Mutating a nanobody against an MmcQ/YjbR family protein

The target is an MmcQ/YjbR family DNA-binding protein from Bacteroidota.

Target sequence: MEEQYFNEIRKRFCSNATEIEEGKMMSFEAIKYKRKVFAFFTGNKKMVFKLGKEFNPDTQDFDINVFNPYVKRAPFNGWFEVPYSAKEYWPTLTEKSLSLLKSEM

Starting nanobody, numbered sequentially: EVQLVESGGGLVQAGGSLRLSCAASGSIDIINTMGWYRQAPGKQRVVVASISFAGFTKYSNSVKGRFTISRDNAKNTVYLQMNSLKPEDTAVYYCWLFENVRIDYWGQGTQVTVSS

Predicted complex (target, then binder):
């Protein structure tokens, strides 16, 4: 369910623009724009999005938290994880992270 | 560098239908989101519906089930099918094209008037 829905989102993005490709973030399946990852699917069955350092997860009305895969290191600044229970936001957040990446290039 | 031209507005009785179109021309990034905002007299401009290049749609709660957004990527054109129109839908409808957080474009607007 979780990975299948991620795969559906990734497929729709990749099939509608040649600049969007499948890829990897560490060992995780990811989505890239012009060779840069902006979203991926973790072993914890969540999607992770690059939303920027100024994004505040506490102001959102759905479950979203800072992504930190490490116990004693600083988190990945500007990356946020969203569980499948909030999957209705996965496509929108994929678009938001892509929009941010495009604006930085 | 991008121009948006709306059409399809007009006067219609409550319960009726209209179909808006917006054609984009110029130097368009195919990775975009198109959509519609509306502004009623004396009110703020608010989102109605949007559709991404990948086909993901969003609707405001006030139009869900009555309005349908669609797009033809080959023509760079977005459509809004408006059914079961109410007087509260009376507004100027603006086409919108969003390329990224720094770049968006607006049309000049088309009037929709729904008589009771």
């Amino acid at each position: 369910m979780e990975e299948q829905y991620f795969n559906e989102i990734r497929k729709r993005f990749c099939s509608n623009a040649t600049e969007i490709e499948e890829g990897k973030m560490m060992s995780f399946e990811a989505i890239k724009y012009k060779r840069k990852v902006f979203a991926f699917f973790t072993g914890n069955k969540k999607m992770v999005f690059k939303l920027g350092k100024e994004f505040n997860p506490d102001t959102q009305d759905f479950d979203i938290n800072v992504f930190n895969p490490y116990v004693k290191r600083a988190p990945f600044n500007g990356w946020f994880e969203v569980p499948y229970s909030a999957k209705e936001y996965w496509p929108t957040l994929t678009e938001k992270s892509l929009s941010l990446l495009k604006s930085e290039m | 560098e991008v121009q948006l031209v709306e059409s399809g507005g007009g006067l219609v009785q409550a319960g009726g239908s209209l179909r808006l179109s917006c054609a984009a021309s110029g130097s368009i990034d195919i990775i975009n989101t198109m959509g519609w905002y509306r502004q009623a007299p004396g009110k703020q401009r608010v989102v109605v519906a949007s559709i991404s290049f990948a086909g993901f749609t969003k609707y405001s709660n006030s139009v869900k089930g009555r309005f349908t957004i669609s797009r033809d990527n080959a023509k760079n054109t977005v459509y809004l099918q408006m059914n079961s129109l109410k007087p509260e839908d009376t507004a100027v409808y603006y086409c919108w094209l969003f390329e990224n957080v720094r770049i968006d474009y607006w049309g000049q607007g088309t009037q929709v008037t729904v008589s009771s």

All structures and binding changes here come from a model's predictions, not from measurement.

Trial 1. Problem: Binder Glu99 makes a backbone hydrogen bond with target Lys102. What does Glu99Gln do? Solution: Predicted affinity is essentially unchanged, and the starting design remains the parent. The bond persists, probably because it does not depend on the side chain's charge.

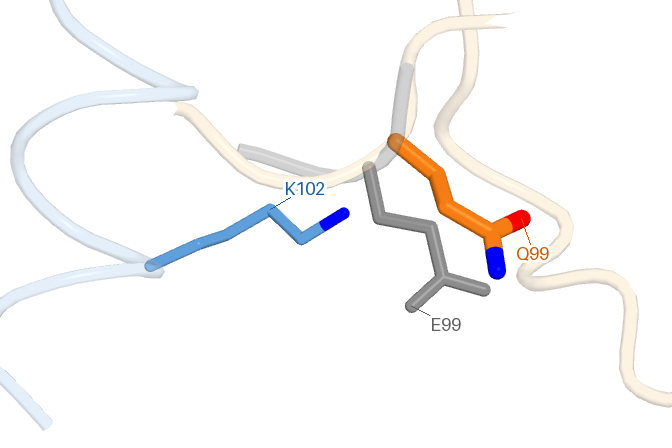
Glu99Gln beside target Lys102, with the old side chain gray, the new one orange and the target blue. Here and below, any dashes link polar atoms that lie close in one sampled model; the text counts only contacts that most of the models share.

Trial 2. Problem: Binder Ser52, Glu99 and Val101 hydrogen-bond with target Glu95, Lys102 and Ser99, respectively. How does Ser52Thr + Glu99Gln + Val101Gly fare? Solution: It ranks far lower, and the model cannot place it reliably. Glu99Gln is neutral alone, so suspicion falls on the other mutations or the combination.

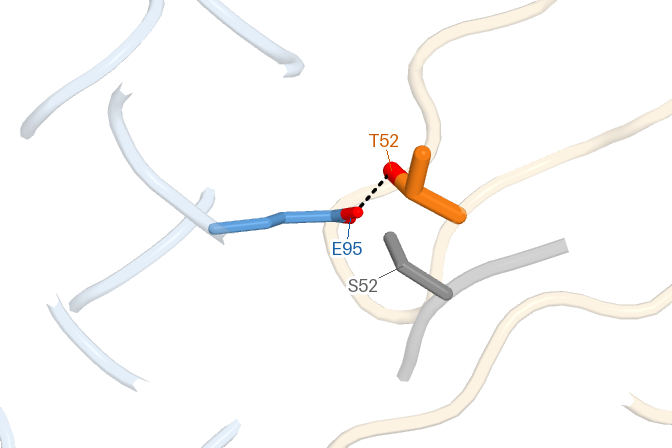
Ser52Thr beside target Glu95.

Trial 3. Problem: Binder Ile28 has no stable contact, while Phe98 and Val101 in CDR3 rest against target Ser99. What follows from Ile28Val + Phe98Leu + Val101Gly? Solution: The modelled interface improves, making this the parent. Val28 and Leu98 make no lasting contact, Gly101 only grazes target Ser99, and two backbone bonds to target Lys102 disappear. Binder Asp29 no longer lies near target Glu19, which may ease repulsion, but the contacts otherwise leave the gain unexplained.

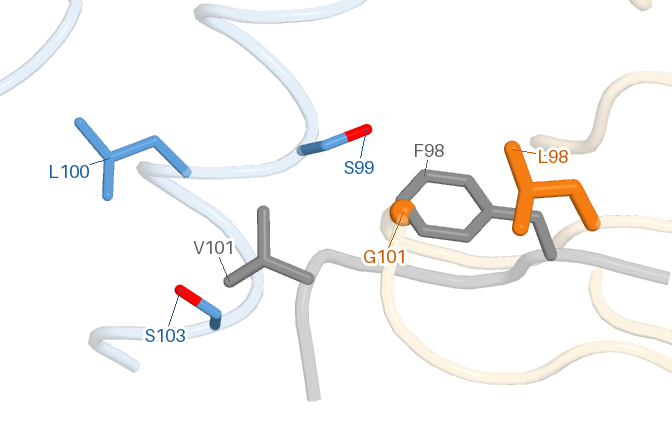
Val101Gly and Phe98Leu with target Ser99, Leu100 and Ser103.

Trial 4. Problem: Binder Thr33 brushes target Glu95, binder Lys58 hydrogen-bonds to target Thr92, and binder Asp104 has no steady partner. What about Thr33Ser + Lys58Leu + Asp104Pro? Solution: The predicted effect is strongly negative. Without a dependable structure, no single mutation can be blamed.

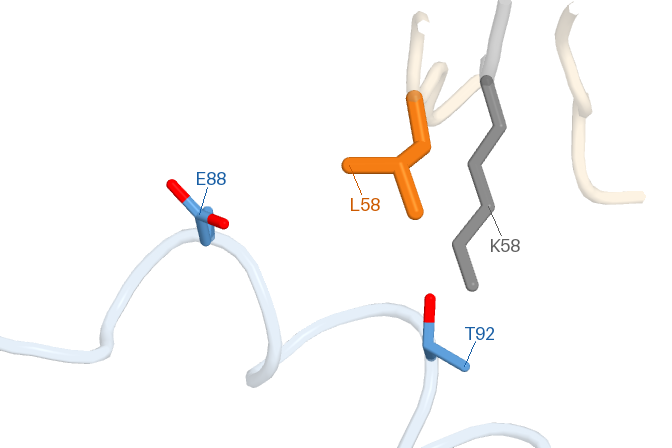
Lys58Leu with target Glu88 and Thr92.

Trial 5. Problem: Binder Ser52 hydrogen-bonds to target Glu95, binder Gly55 skims target Arg12, and binder Arg102 lacks a stable contact. Where does Ser52Lys + Gly55Asp + Arg102Lys rank? Solution: Far lower, with an uncertain binding mode. The new charges look complementary to the target's, but lysine may be too long for position 52, or the loop may need glycine's flexibility.

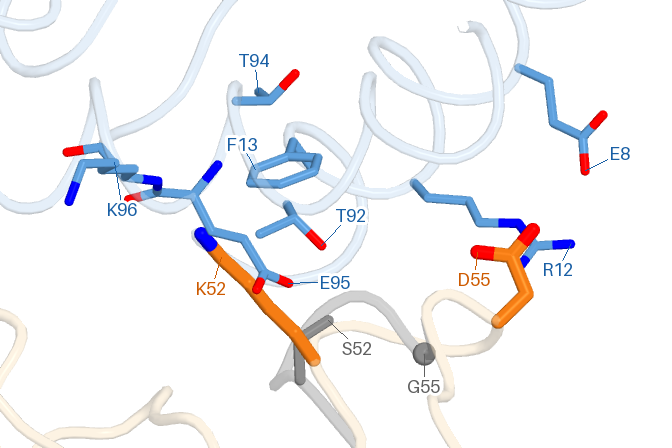
Gly55Asp and Ser52Lys overlaid on the parent's pose, near target Arg12, Thr92 and Glu95.

Trial 6. Problem: What happens when Ser52Thr alone replaces the serine bonded to target Glu95? Solution: It is expected to reduce affinity sharply, and no reliable complex emerges. Threonine keeps the hydroxyl, so its extra methyl group presumably fits poorly in this parent.

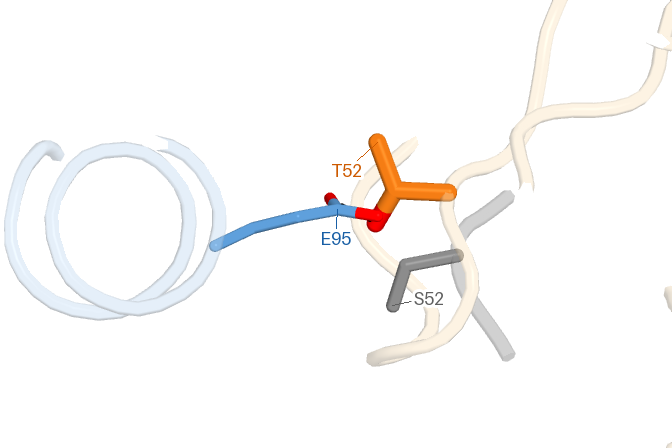
Ser52Thr next to target Glu95.

Trial 7. Problem: Binder Phe53 nestles among target Phe13, Asn16, Ala17, Ile20 and Leu98. Binder Gly55 and Lys58 meet target Arg12 and Thr92, respectively. What does Phe53Val + Gly55Ser + Lys58Gly do? Solution: The modelled interface deteriorates badly, leaving placement unclear. Valine probably cannot cover the ring's largely hydrophobic patch, though the other mutations may contribute.

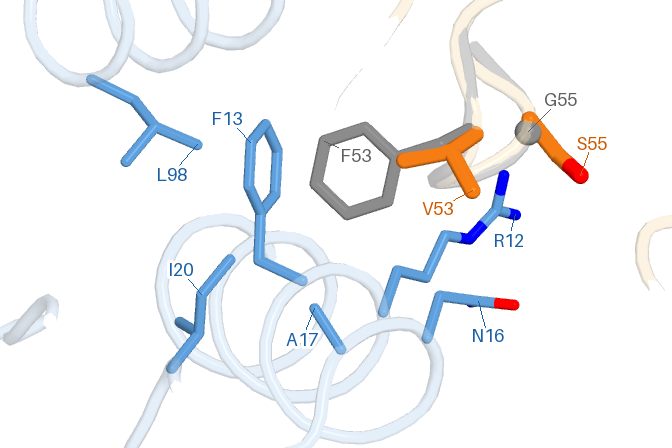
Phe53Val and Gly55Ser overlaid on the parent's pose, with target Arg12, Phe13, Ile20 and Leu98.

Trial 8. Problem: Binder Ile31 touches target Ala17, Ile20, Tyr33, Leu98 and Lys102, while binder Ser52 and Gly55 adjoin target Glu95 and Arg12. How does Ile31Val + Ser52Arg + Gly55Phe fare? Solution: It ranks far lower and has no trustworthy pose. Two bulky residues may crowd CDR2, while valine may reduce hydrophobic packing.

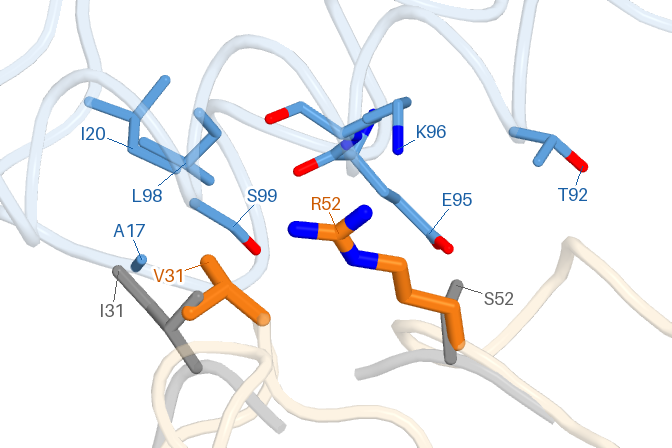
Ile31Val and Ser52Arg overlaid on the parent's pose, with target Ala17, Ile20, Glu95 and Leu98.

Trial 9. Problem: Binder Ser52 and Lys58 hydrogen-bond to target Glu95 and Thr92, and binder Glu99 now lacks a steady contact. What comes of Ser52Thr + Lys58Leu + Glu99Gln? Solution: The set is expected to enhance affinity and is carried forward. Thr52 lies against target Glu95, Leu58 rests on target Glu88 and Tyr89, and Gln99 grazes target Ser99. Binder Thr33 gains hydrogen bonds to target Glu95, while binder Ile31 and Phe53 give up some packing. Since Ser52Thr alone ranks far lower, context matters: leucine's nonpolar contacts may shift the binder enough to accommodate threonine.

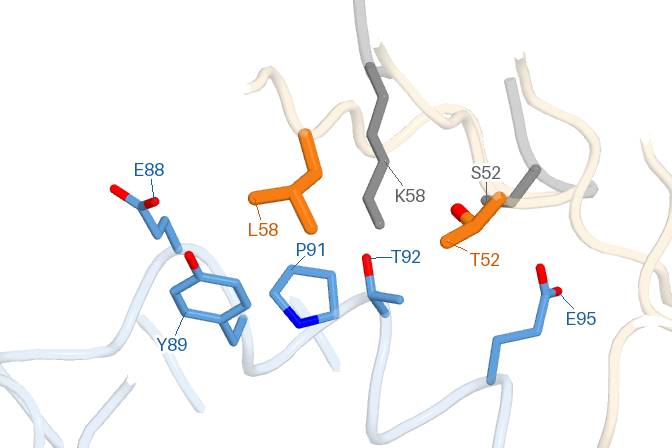
Lys58Leu and Ser52Thr with target Glu88, Tyr89, Thr92 and Glu95.

Trial 10. Problem: Binder Ser50 only just reaches target Thr92. What is the effect of Ser50Gly? Solution: The predicted effect is negative. Gly50 has no stable contact, although binder Thr52 and Leu98 now reach target Thr92 and Lys96. These contacts do not explain the decline; glycine may loosen the base of CDR2.

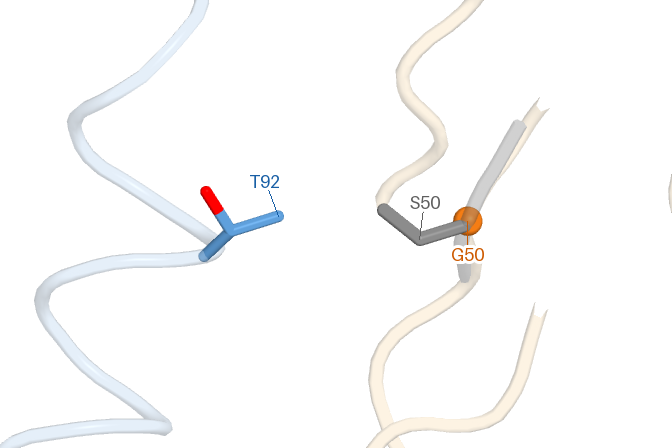
Ser50Gly beside target Thr92.

Trial 11. Problem: Binder Phe53 contacts target Phe13, Asn16, Ile20 and Glu95; binder Phe56 covers target Ile9, Arg12, Phe13 and Pro91; binder Asn100 touches target Ser103. What about Phe53Leu + Phe56Met + Asn100Asp? Solution: The variant ranks far lower, with no credible docking. Hydrophobicity alone may not replace the two flat rings, though the added charge could also matter.

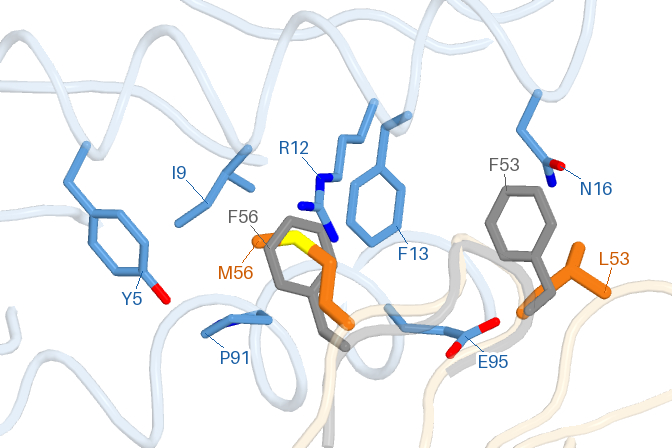
Phe56Met and Phe53Leu with target Ile9, Arg12, Phe13, Asn16 and Pro91.

Trial 12. Problem: Binder Thr52 touches target Glu95, binder Leu58 meets target Glu88 and Tyr89, and binder Gly101 makes backbone bonds with target Lys96 and Ser99. What does Thr52Ser + Leu58Asn + Gly101Phe do? Solution: The modelled interface deteriorates severely, and its geometry is uncertain. Lost leucine packing or crowding at position 101 could be responsible.

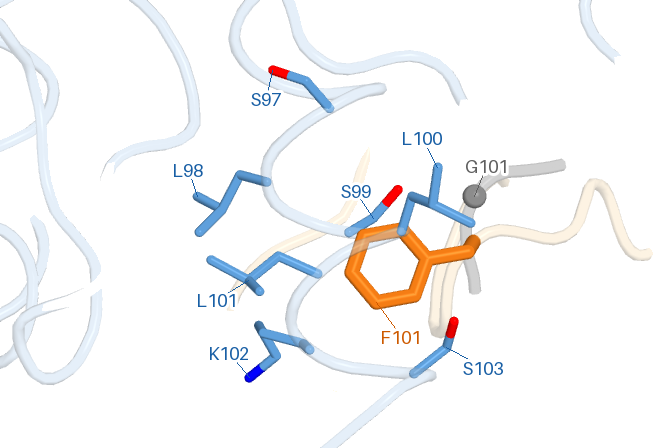
Gly101Phe overlaid on the parent's pose, beside target Ser97 through Ser103.

Trial 13. Problem: Binder Asp104 has no lasting contact with the target. How does Asp104Pro fare alone? Solution: It ranks higher and becomes the parent. Pro104 also stays clear of the target, but binder Ile31 and Asn32 gain backbone hydrogen bonds with target Lys102 and Glu95, while a few other contacts lapse. The effect is probably indirect, with proline restricting the shape of CDR3.

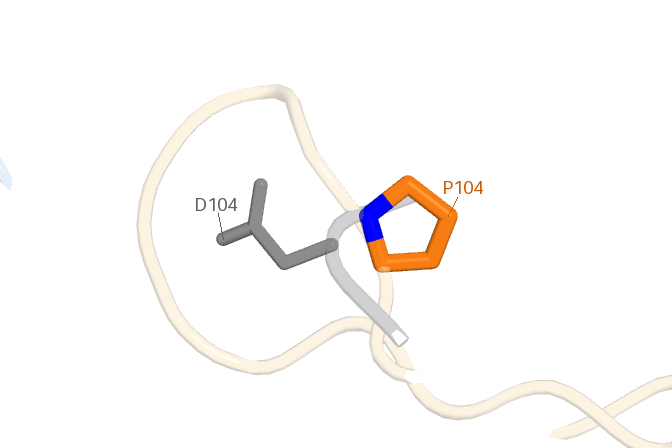
Asp104Pro, with no target residue near enough to draw.

Trial 14. Problem: Binder Ile31 touches target Ala17, Leu98 and Lys102; binder Phe53 spans target Phe13, Asn16, Ala17, Ile20 and Glu95; binder Gly55 skims target Arg12. What follows from Ile31Phe + Phe53Ala + Gly55Phe? Solution: The predicted effect is strongly negative. Phe31 additionally reaches target Ile20, Tyr33 and Ser99, but Ala53 makes only a backbone bond with target Asn16, and Phe55 hardly engages target Arg12. Binder Lys64 also loses its salt bridge to target Glu88. Rings added elsewhere apparently cannot replace the one at 53.

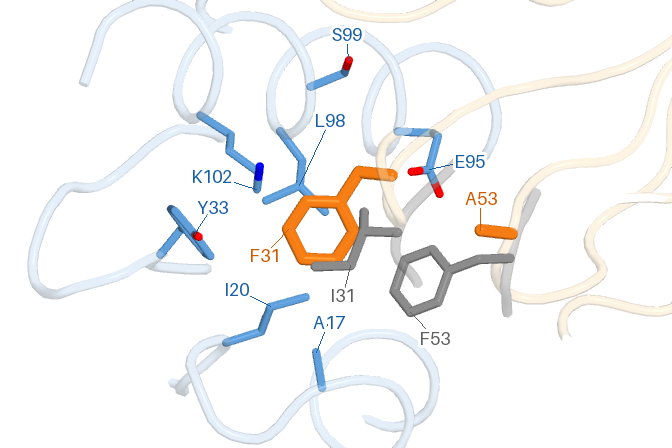
Ile31Phe and Phe53Ala with target Ala17, Ile20, Tyr33, Leu98 and Lys102.

Trial 15. Problem: Binder Gly101 hydrogen-bonds backbone to backbone with target Ser99. What does Gly101Tyr do? Solution: It is expected to reduce affinity. Tyr101 lies against target Lys96, Ser99 and Leu100 and bonds to the backbone of target Leu51. One bond to target Ser99 survives, but the backbone pairing goes, as does binder Ile31's bond to target Lys102. Close backbone approach seems worth more here than extra side-chain contact.

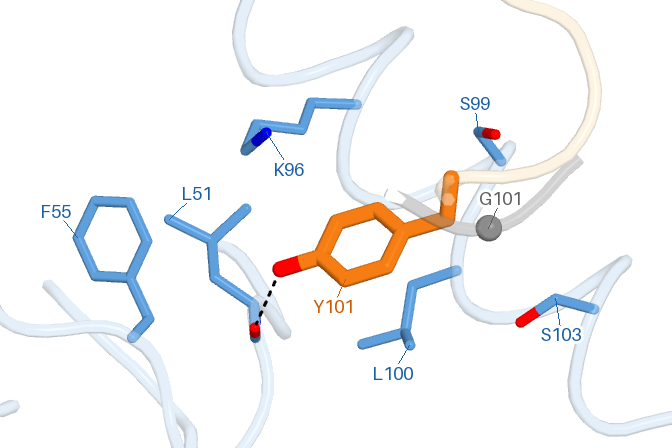
Gly101Tyr with target Leu51, Lys96, Ser99 and Leu100.

Trial 16. Problem: Binder Ala54 sits against target Arg12 and Phe13, binder Leu58 against target Glu88, Tyr89 and Thr92, and binder Asn100 by target Ser99 and Lys102. Where does Ala54Met + Leu58Phe + Asn100Glu rank? Solution: Much lower, without a reliable placement. All three side chains grow, so crowding is a plausible cause.

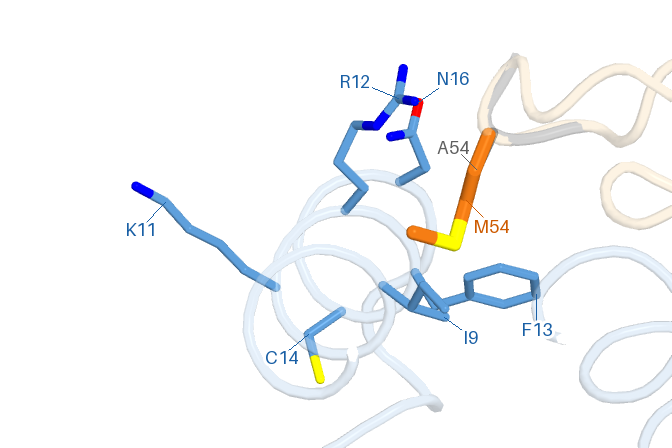
Ala54Met overlaid on the parent's pose, near target Arg12, Phe13 and Asn16.

Trial 17. Problem: Binder Phe53 and Phe56 share target Phe13, while binder Leu58 covers target Glu88, Tyr89 and Thr92. What comes of Phe53Tyr + Phe56Gln + Leu58Gln? Solution: The modelled interface deteriorates greatly, and no convincing arrangement appears. Each mutation puts a polar group at a packing position, where burial is probably costly.

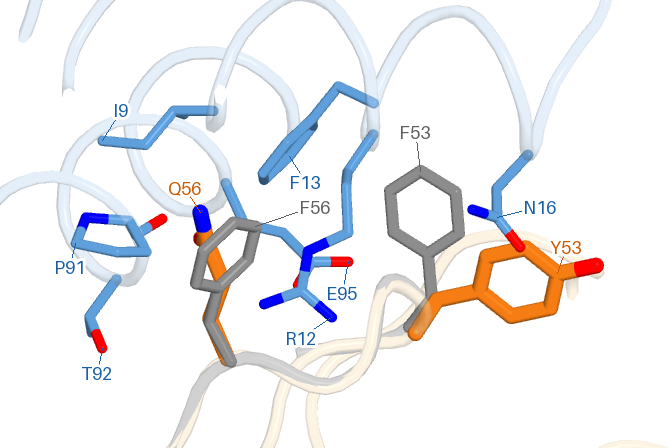
Phe53Tyr and Phe56Gln overlaid on the parent's pose, with target Ile9, Phe13, Pro91 and Glu95.

The best design comes from trial 13 and carries Ile28Val + Ser52Thr + Lys58Leu + Phe98Leu + Glu99Gln + Val101Gly + Asp104Pro. It ranks far higher than the start, and its interface is confidently predicted.

Final sequence: EVQLVESGGGLVQAGGSLRLSCAASGSVDIINTMGWYRQAPGKQRVVVASITFAGFTLYSNSVKGRFTISRDNAKNTVYLQMNSLKPEDTAVYYCWLLQNGRIPYWGQGTQVTVSS

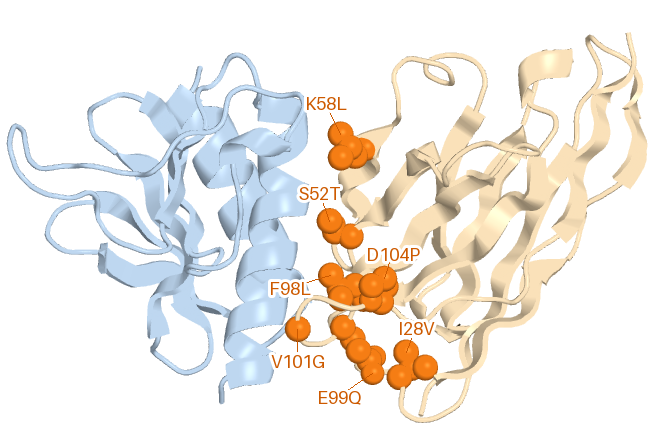
The final complex, with the target pale blue, the binder pale orange and the mutated side chains as orange spheres.

The predictions favor a binder that lays nonpolar side chains across the target's helices. Binder Phe53 and Phe56 supply rings around target Phe13, with a small Ala54 between them. Binder Ile31 provides aliphatic packing against target Ala17, Leu98 and Lys102, and binder Leu58 does so against target Glu88, Tyr89 and Thr92.

Around this core, the favored design hydrogen-bonds to target Glu95 through binder Asn32 and Thr33, and pairs binder Asp29 and Lys64 with the opposite charges of target Lys102 and Glu88. In CDR3, the predictions prefer glycine at 101, close to target Ser99, and proline at 104. Threonine at binder position 52 is favored only alongside Leu58 and Gln99.

The predictions disfavor glycine at binder position 50 and an aromatic residue at 101. They also argue against replacing either core phenylalanine, placing long basic residues at 52, or enlarging 54 and 55, although that evidence comes only from combined mutations.